The target was bacterial ribose 5-phosphate isomerase B.

Target sequence: MTAETIAIASDHAGYDLKASLKEMLEGEGRAVLDLGTDGRESVDYPDFADVIAAALKDGRAQRGILICGTGIGISIAANRHRHVRAALCHDITTARLSRQHNDANVLVLGARTTGIEVARDCAATFLATPYEGGRHARRVAKLG

Starting binder sequence: SKLEKMIRNYEASIESWLEFIEELENDPDPDYNMIRMAKHVVAEGQARLAELRAELAELRARQ

Modelled complex:
Amino acid sequence: MTAETIAIASDHAGYDLKASLKEMLEGEGRAVLDLGTDGRESVDYPDFADVIAAALKDGRAQRGILICGTGIGISIAANRHRHVRAALCHDITTARLSRQHNDANVLVLGARTTGIEVARDCAATFLATPYEGGRHARRVAKLG
Amino acid sequence: SKLEKMIRNYEASIESWLEFIEELENDPDPDYNMIRMAKHVVAEGQARLAELRAELAELRARQ
């Protein structure tokens, strides 16, 4: 029920990748809430991190996807929020393990460093992979 | 169907975000940048919902 809403945002560098992921995720029956950018407008990526953090805290979105050129800055901004566990992923392995071991709730992608097919695989894997809990829970708890 | 499920998901999500905007606007110290971004979320969702509803109506007319 509530696990089907995904908030997504990108800067201009990530715009095309964001569009591709939206198409994929909607094909899976998910509501995809696009936080911007919607084109060529200059945007401050920390603002997107703040909106996704608020949505996750209140349960209005269950996962976030953030995309920029490298992903590095927006991942730093997102992780300023204690309840956010943003994982910058570059392949299926990092996407899977970020879920299994770290209970990551935001996927971060670098549009200039990640091919579109890898990014689509990362998103699909991230959203399909359950958190393992167990021995990981104690360390994850220290992050919040 | 998948289309009907998507419509229900967008309706629920839009309603939730509209409640969020109301909470933000009623805050004694409103965060206008967050209000603007949340309104963008609703606008995008409403546009998509309208497209999905039109698609459903077209499919039902063909049956």
């Amino acid at each position: 029920m509530t696990a089907e809403t995904i908030a997504i945002a990108s800067d201009h560098a990530g715009y095309d990748l964001k569009a591709s992921l939206k198409e994929m995720l909607e094909g899976e029956g998910r509501a995809v809430l696009d936080l911007g950018t919607d084109g060529r407008e200059s945007v401050d990526y920390p603002d997107f991190a703040d909106v996704i953090a608020a949505a996750l805290k209140d349960g209005r979105a269950q996962r976030g996807i953030l995309i920029c050129g490298t992903g590095i800055g927006i991942s730093i901004a997102a992780n300023r929020h204690r309840h956010v566990r943003a994982a910058l992923c570059h392949d299926i392995t990092t996407a899977r393990l970020s879920r299994q071991h770290n209970d990551a709730n935001v996927l971060v992608l670098g549009a200039r460093t990640t091919g579109i097919e890898v990014a689509r695989d990362c998103a699909a894997t991230f959203l399909a992979t359950p958190y393992e809990g167990g021995r990981h829970a104690r360390r994850v708890a220290k992050l919040g | 169907s998948k289309l009907e499920k998507m419509i229900r998901n967008y309706e629920a999500s839009i309603e939730s975000w509209l409640e969020f905007i109301e909470e933000l606007e009623n805050d004694p110290d409103p965060d206008y940048n967050m209000i603007r971004m949340a309104k963008h979320v609703v606008a995008e969702g409403q546009a998509r919902l309208a497209e999905l509803r039109a698609e459903l109506a077209e499919l039902r007319a063909r049956q």

All structures and binding outcomes here were computed predictions, with nothing measured at the bench.

## Candidate 1: p.Arg48Met

The binder's Arg48, on helix 2, had no assignable contacts because the starting design lacked a reliable pose. Scoring p.Arg48Met suggested poorer binding to the target. The methionine version could not be placed either, so contacts offered no explanation, and the start remained the reference.

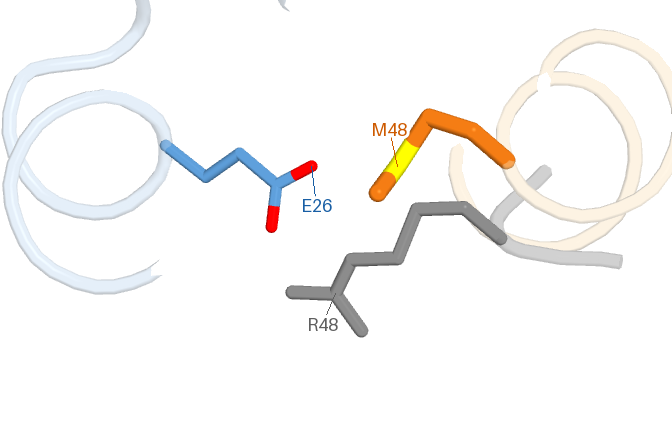
The p.Arg48Met swap beside target Glu26, with the old side chain gray, the new one orange and the target residue blue. Throughout, dashed lines are the polar contacts of just the one model drawn; the discussion ignores those that don't recur across predictions.

## Candidate 2: p.Ser16Glu

Ser16, on the binder's helix 1, likewise had no dependable partners. For p.Ser16Glu, the model expected binding to fall. The pose stayed uncertain, leaving the cause open, and serine was kept.

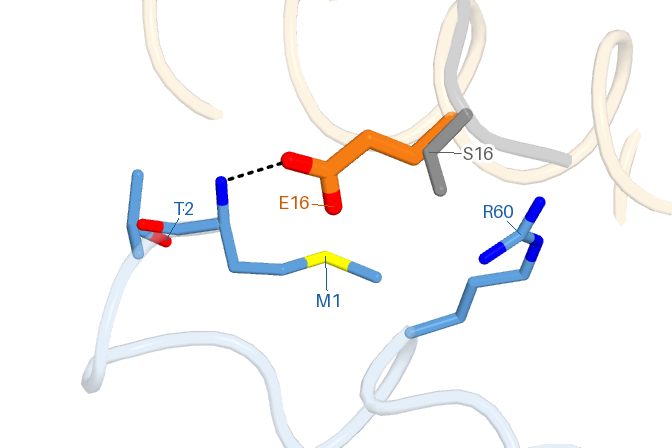
The p.Ser16Glu swap with target Met1, Thr2 and Arg60.

## Candidate 3: p.Met6Ile

This swap put a branched side chain in place of the binder's flexible Met6 on helix 1, whose contacts were also unresolved. Predicted binding rose. The binder now took a definite pose, with Ile6 against target Glu26 and Gly29, perhaps because a stiffer hydrophobic group settled there more readily. This became the reference.

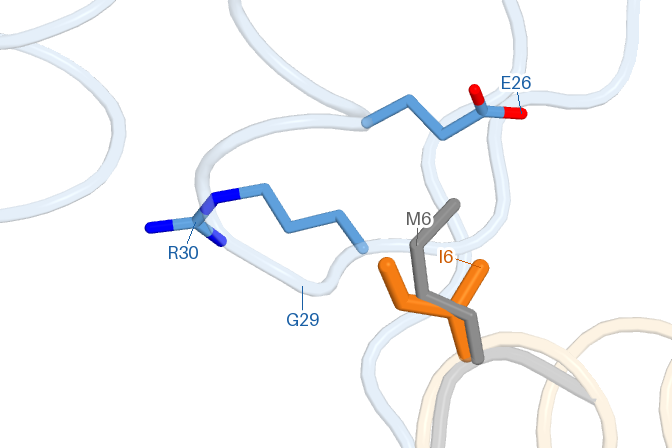
The p.Met6Ile swap with target Glu26, Gly29 and Arg30.

## Candidate 4: p.Ser13Asn

Binder Ser13, on helix 1, hydrogen-bonded to target Thr5 and rested against target Leu33. With asparagine there, predicted affinity was greatly diminished versus the reference. No trustworthy pose remained, possibly because the larger polar amide did not fit against the target's strands. The swap was dropped.

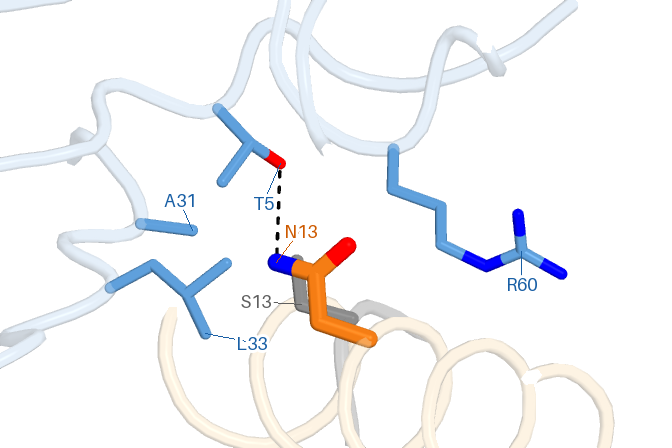
The p.Ser13Asn swap with target Thr5, Ala31, Leu33 and Arg60.

## Candidate 5: p.Ser13Ala

Alanine at the same position removed the hydroxyl that bonded to target Thr5. Scoring p.Ser13Ala suggested much better binding. Ala13 kept the contact with target Leu33, so a small nonpolar group apparently mattered more than the hydrogen bond. Alanine's preference for helices may also have helped. This became the reference.

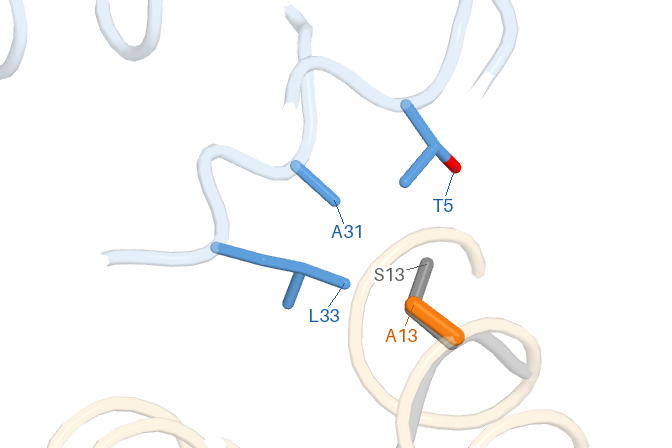
The p.Ser13Ala swap with target Thr5, Ala31 and Leu33.

## Candidate 6: p.Arg48Asn

In the reference, binder Arg48 formed a salt bridge with target Glu26. For p.Arg48Asn, the model expected binding to fall. Asn48 only grazed target Glu26 and Val32, while binder Glu44 ended up near the like-charged target Asp34. Asparagine was probably too short to replace the bridge, and arginine stayed.

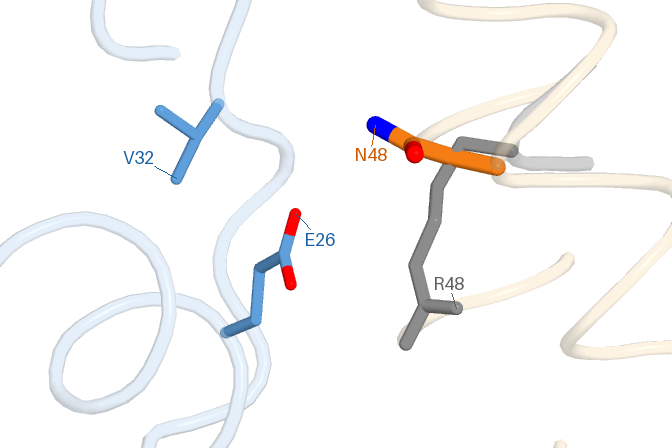
The p.Arg48Asn swap with target Glu26 and Val32.

## Candidate 7: p.Arg48His

Histidine next replaced the arginine paired with target Glu26. Modelled binding stayed about level. His48 lay against that glutamate and hydrogen-bonded to it, and binder Asn9 and Tyr10 gained packing. A polar group that reached the carboxylate seemed able to stand in for the salt bridge, but the reference did not change.

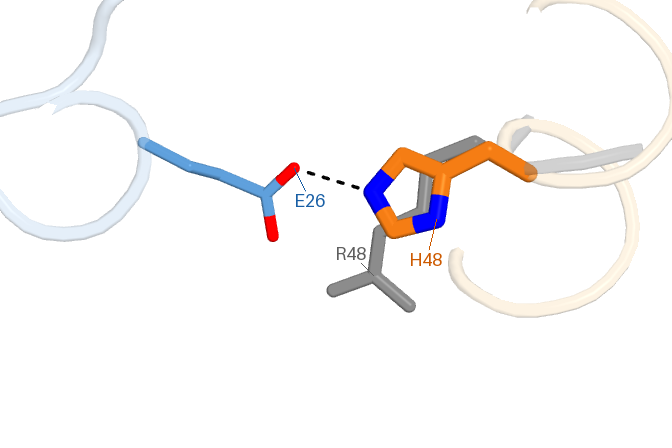
The p.Arg48His swap with target Glu26.

## Candidate 8: p.Lys5Asn

Binder Lys5, on helix 1, only brushed target Glu4 and Gly29. The swap left predicted affinity below the reference and was not kept. Asn5 made no lasting contact, and binder Ile6 lost its packing against target Glu26. Asparagine's poor fit in helices, or the loss of positive charge near target Glu4, might have been responsible.

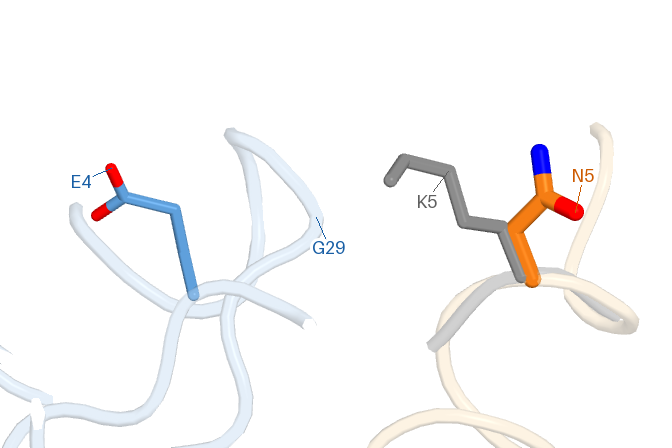
The p.Lys5Asn swap with target Glu4 and Gly29.

## Candidate 9: p.Tyr10Thr

Binder Tyr10, on helix 1, packed against target Glu26 and Ala31 and hydrogen-bonded to that glutamate and the target's Val32 backbone. Scoring p.Tyr10Thr suggested much poorer binding. The pose became unreliable, probably because threonine's hydroxyl came without the ring's reach or packing surface. Tyrosine stayed.

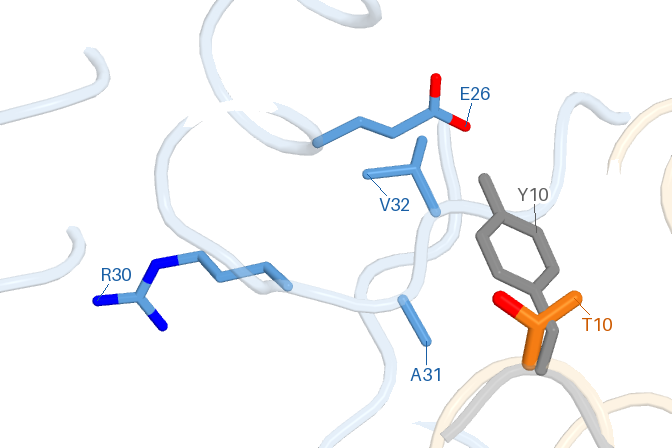
The p.Tyr10Thr swap with target Glu26, Arg30, Ala31 and Val32.

## Candidate 10: p.Trp17Phe

Binder Trp17, on helix 1, lay against target Leu33, Val51, Ala55 and Arg60 and hydrogen-bonded to that arginine's backbone. For p.Trp17Phe, the model expected binding to fall. Phe17 kept much of the packing but lost target Val51 and the hydrogen bond. Its smaller ring, with no NH donor, was the likely cause, and the swap was dropped.

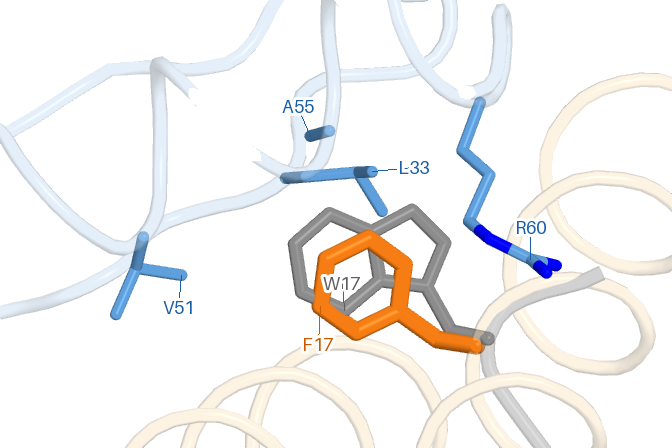
The p.Trp17Phe swap with target Leu33, Val51, Ala55 and Arg60.

## Candidate 11: p.Tyr10Asn

Here an amide replaced the binder tyrosine that spanned target Glu26, Ala31 and Val32. Predicted binding dropped sharply, and the binder could no longer be placed with confidence. As with threonine, hydrogen-bonding ability on a short side chain seemed insufficient. The reference stood.

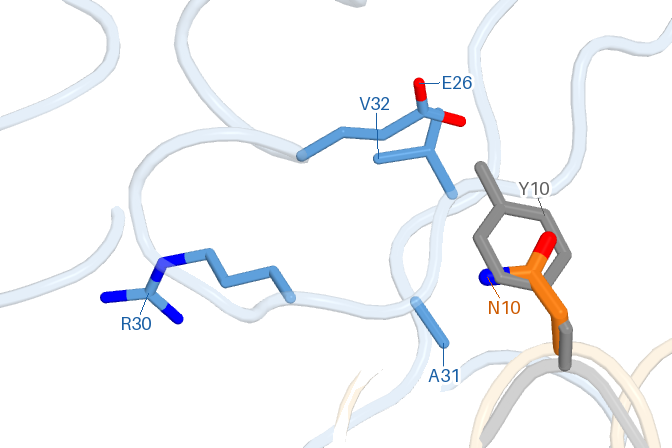
The p.Tyr10Asn swap with target Glu26, Arg30, Ala31 and Val32.

## Candidate 12: p.Ser16Ala

Binder Ser16 now held target Arg60 through both side-chain and backbone hydrogen bonds. With alanine, computed affinity was diminished versus the reference. Only the backbone bond survived, which suggested that this hydroxyl, unlike the one at binder position 13, was worth having. Serine stayed.

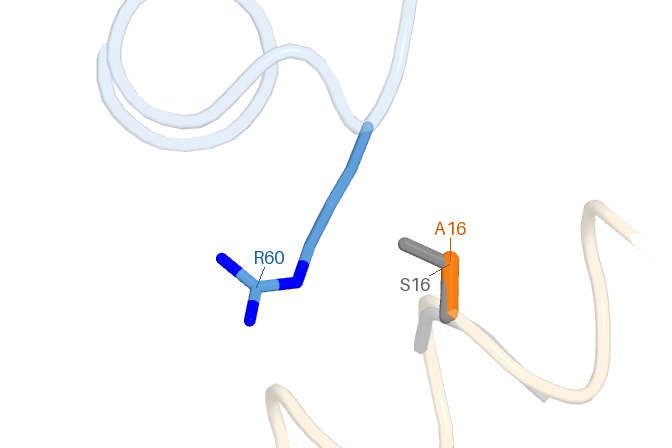
The p.Ser16Ala swap with target Arg60.

## Candidate 13: p.Val41Ala

Binder Val41, on helix 2, sat against target Leu33 and Leu35. Scoring p.Val41Ala suggested better binding. Ala41 still touched both leucines, while binder Ala13 gained target Thr5 and binder Trp17 gained target Ala7 and Leu35. Less bulk probably let those neighbors settle closer, although binder Ile6 lost contact with target Glu26. This became the reference.

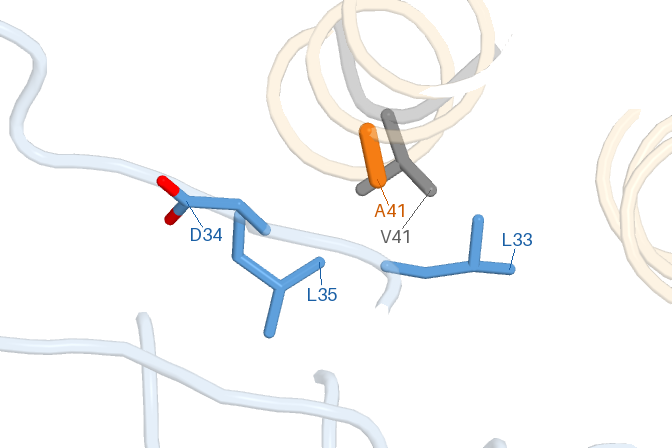
The p.Val41Ala swap with target Leu33, Asp34 and Leu35.

## Candidate 14: p.Phe20Lys

Binder Phe20, on helix 1, covered target Ala54, Ala55 and Arg60. For p.Phe20Lys, the model expected binding to fall. Lys20 lay along target Asp58 and Arg60 and bonded to the aspartate's backbone, but the pose shifted, and binder Ala13 lost target Thr5 and Leu33. The ring probably helped seat the helix, and it was kept.

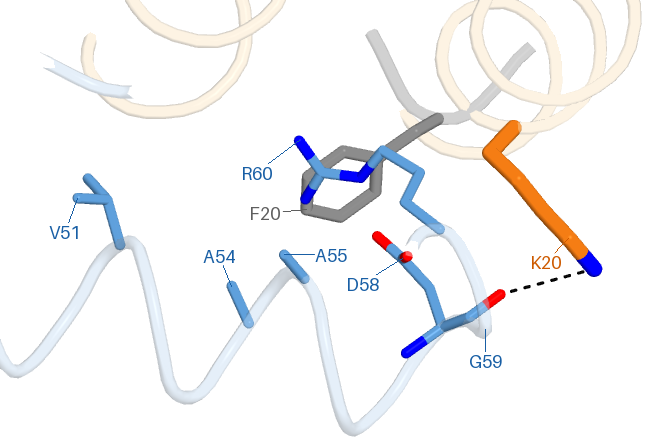
The p.Phe20Lys swap with target Ala54, Ala55, Asp58 and Arg60.

## Candidate 15: p.Trp17Arg

By now binder Trp17 touched target Ala7, Leu33, Leu35, Ala55 and Arg60, still bonding to that arginine's backbone. Given p.Trp17Arg, predicted binding dropped steeply, and no dependable pose emerged. A positive charge was probably costly on a largely nonpolar patch beside the target's own arginine. Tryptophan stayed.

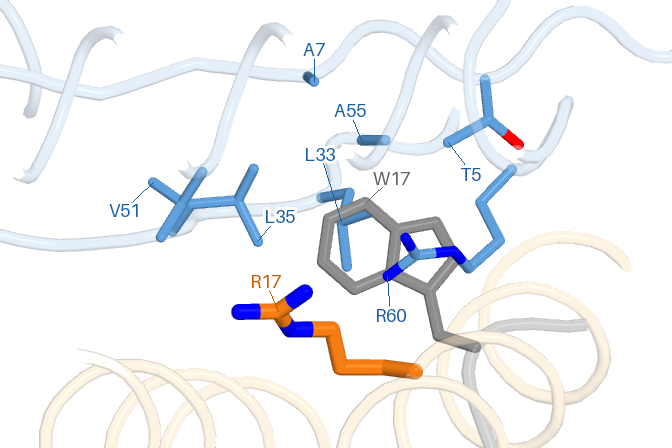
The p.Trp17Arg swap with target Ala7, Leu33, Leu35, Ala55 and Arg60.

## Candidate 16: p.Glu19Gln

Binder Glu19, on helix 1, formed a salt bridge with target Arg60. With glutamine, predicted affinity was roughly retained. Gln19 hardly reached the arginine, but binder Arg36 paired with target Glu41, and binder His40 bonded to the target's Asp34 backbone. Either these gains compensated or the bridge had contributed little. The reference was unchanged.

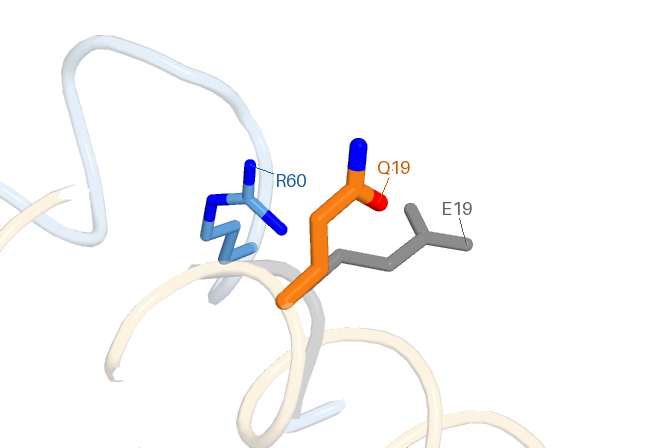
The p.Glu19Gln swap with target Arg60.

## Candidate 17: p.Ile6Leu

In the reference, binder Ile6 packed only against target Gly29. Scoring p.Ile6Leu suggested better binding. Leu6 reached target Glu26, Gly29 and Arg30, and binder Tyr10 gained packing against target Val32, though binder Lys2 lost its bond to the target's Gly27 backbone. Branching farther from the backbone probably fitted this loop better. This became the reference.

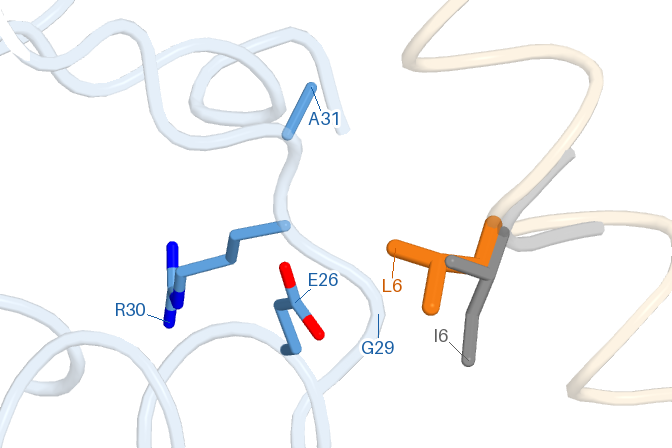
The p.Ile6Leu swap with target Glu26, Gly29, Arg30 and Ala31.

## Candidate 18: p.His40Glu

Binder His40, on helix 2, rested against target Leu35 and Asp38. For p.His40Glu, the model expected binding to fall sharply. Glu40 had no stable partner, and binder Ser16, Trp17 and Phe20 all lost contacts. Repulsion from target Asp38 plausibly unsettled the interface, outweighing a new salt bridge from binder Glu44 to target Lys22. Histidine stayed.

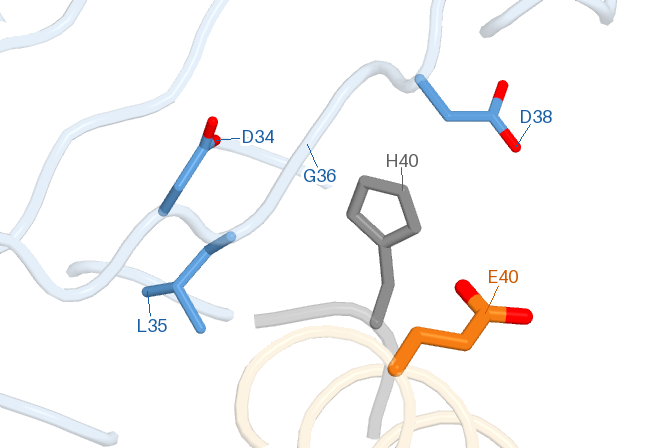
The p.His40Glu swap with target Asp34, Leu35, Gly36 and Asp38.

## What the predictions favored

Candidate 17 was the best overall, carrying p.Met6Leu + p.Ser13Ala + p.Val41Ala relative to the start. It had a confidently modelled interface and far better predicted binding than the starting design.

Final sequence: SKLEKLIRNYEAAIESWLEFIEELENDPDPDYNMIRMAKHAVAEGQARLAELRAELAELRARQ

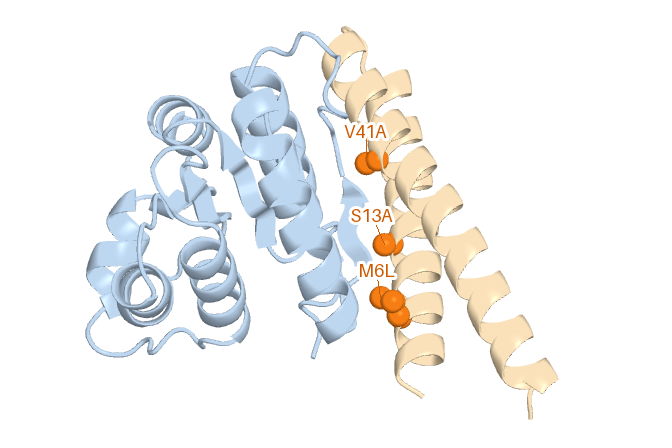
The whole final complex, with the target pale blue, the binder pale orange and the side chains that differ from the start as orange spheres.

The predictions favored an interface carried by aromatics on the binder's helix 1: Tyr10 reaching target Glu26 and Val32, Trp17 on the nonpolar patch around target Leu33, and Phe20 over target Ala54 and Ala55. They preferred small, nonpolar alanine at binder positions 13 and 41, facing the target's strands, and leucine at position 6, against the loop at target Gly29.

Around that core, they favored the binder's Ser16 hydroxyl for target Arg60, arginine or histidine at binder position 48 for target Glu26, and keeping binder Lys5 and His40. The charge at binder position 19 appeared dispensable. The binder changes most worth avoiding, by prediction, were a larger polar group at 13, short side chains at 10, a positive charge at 17 and an acid at 40 beside target Asp38.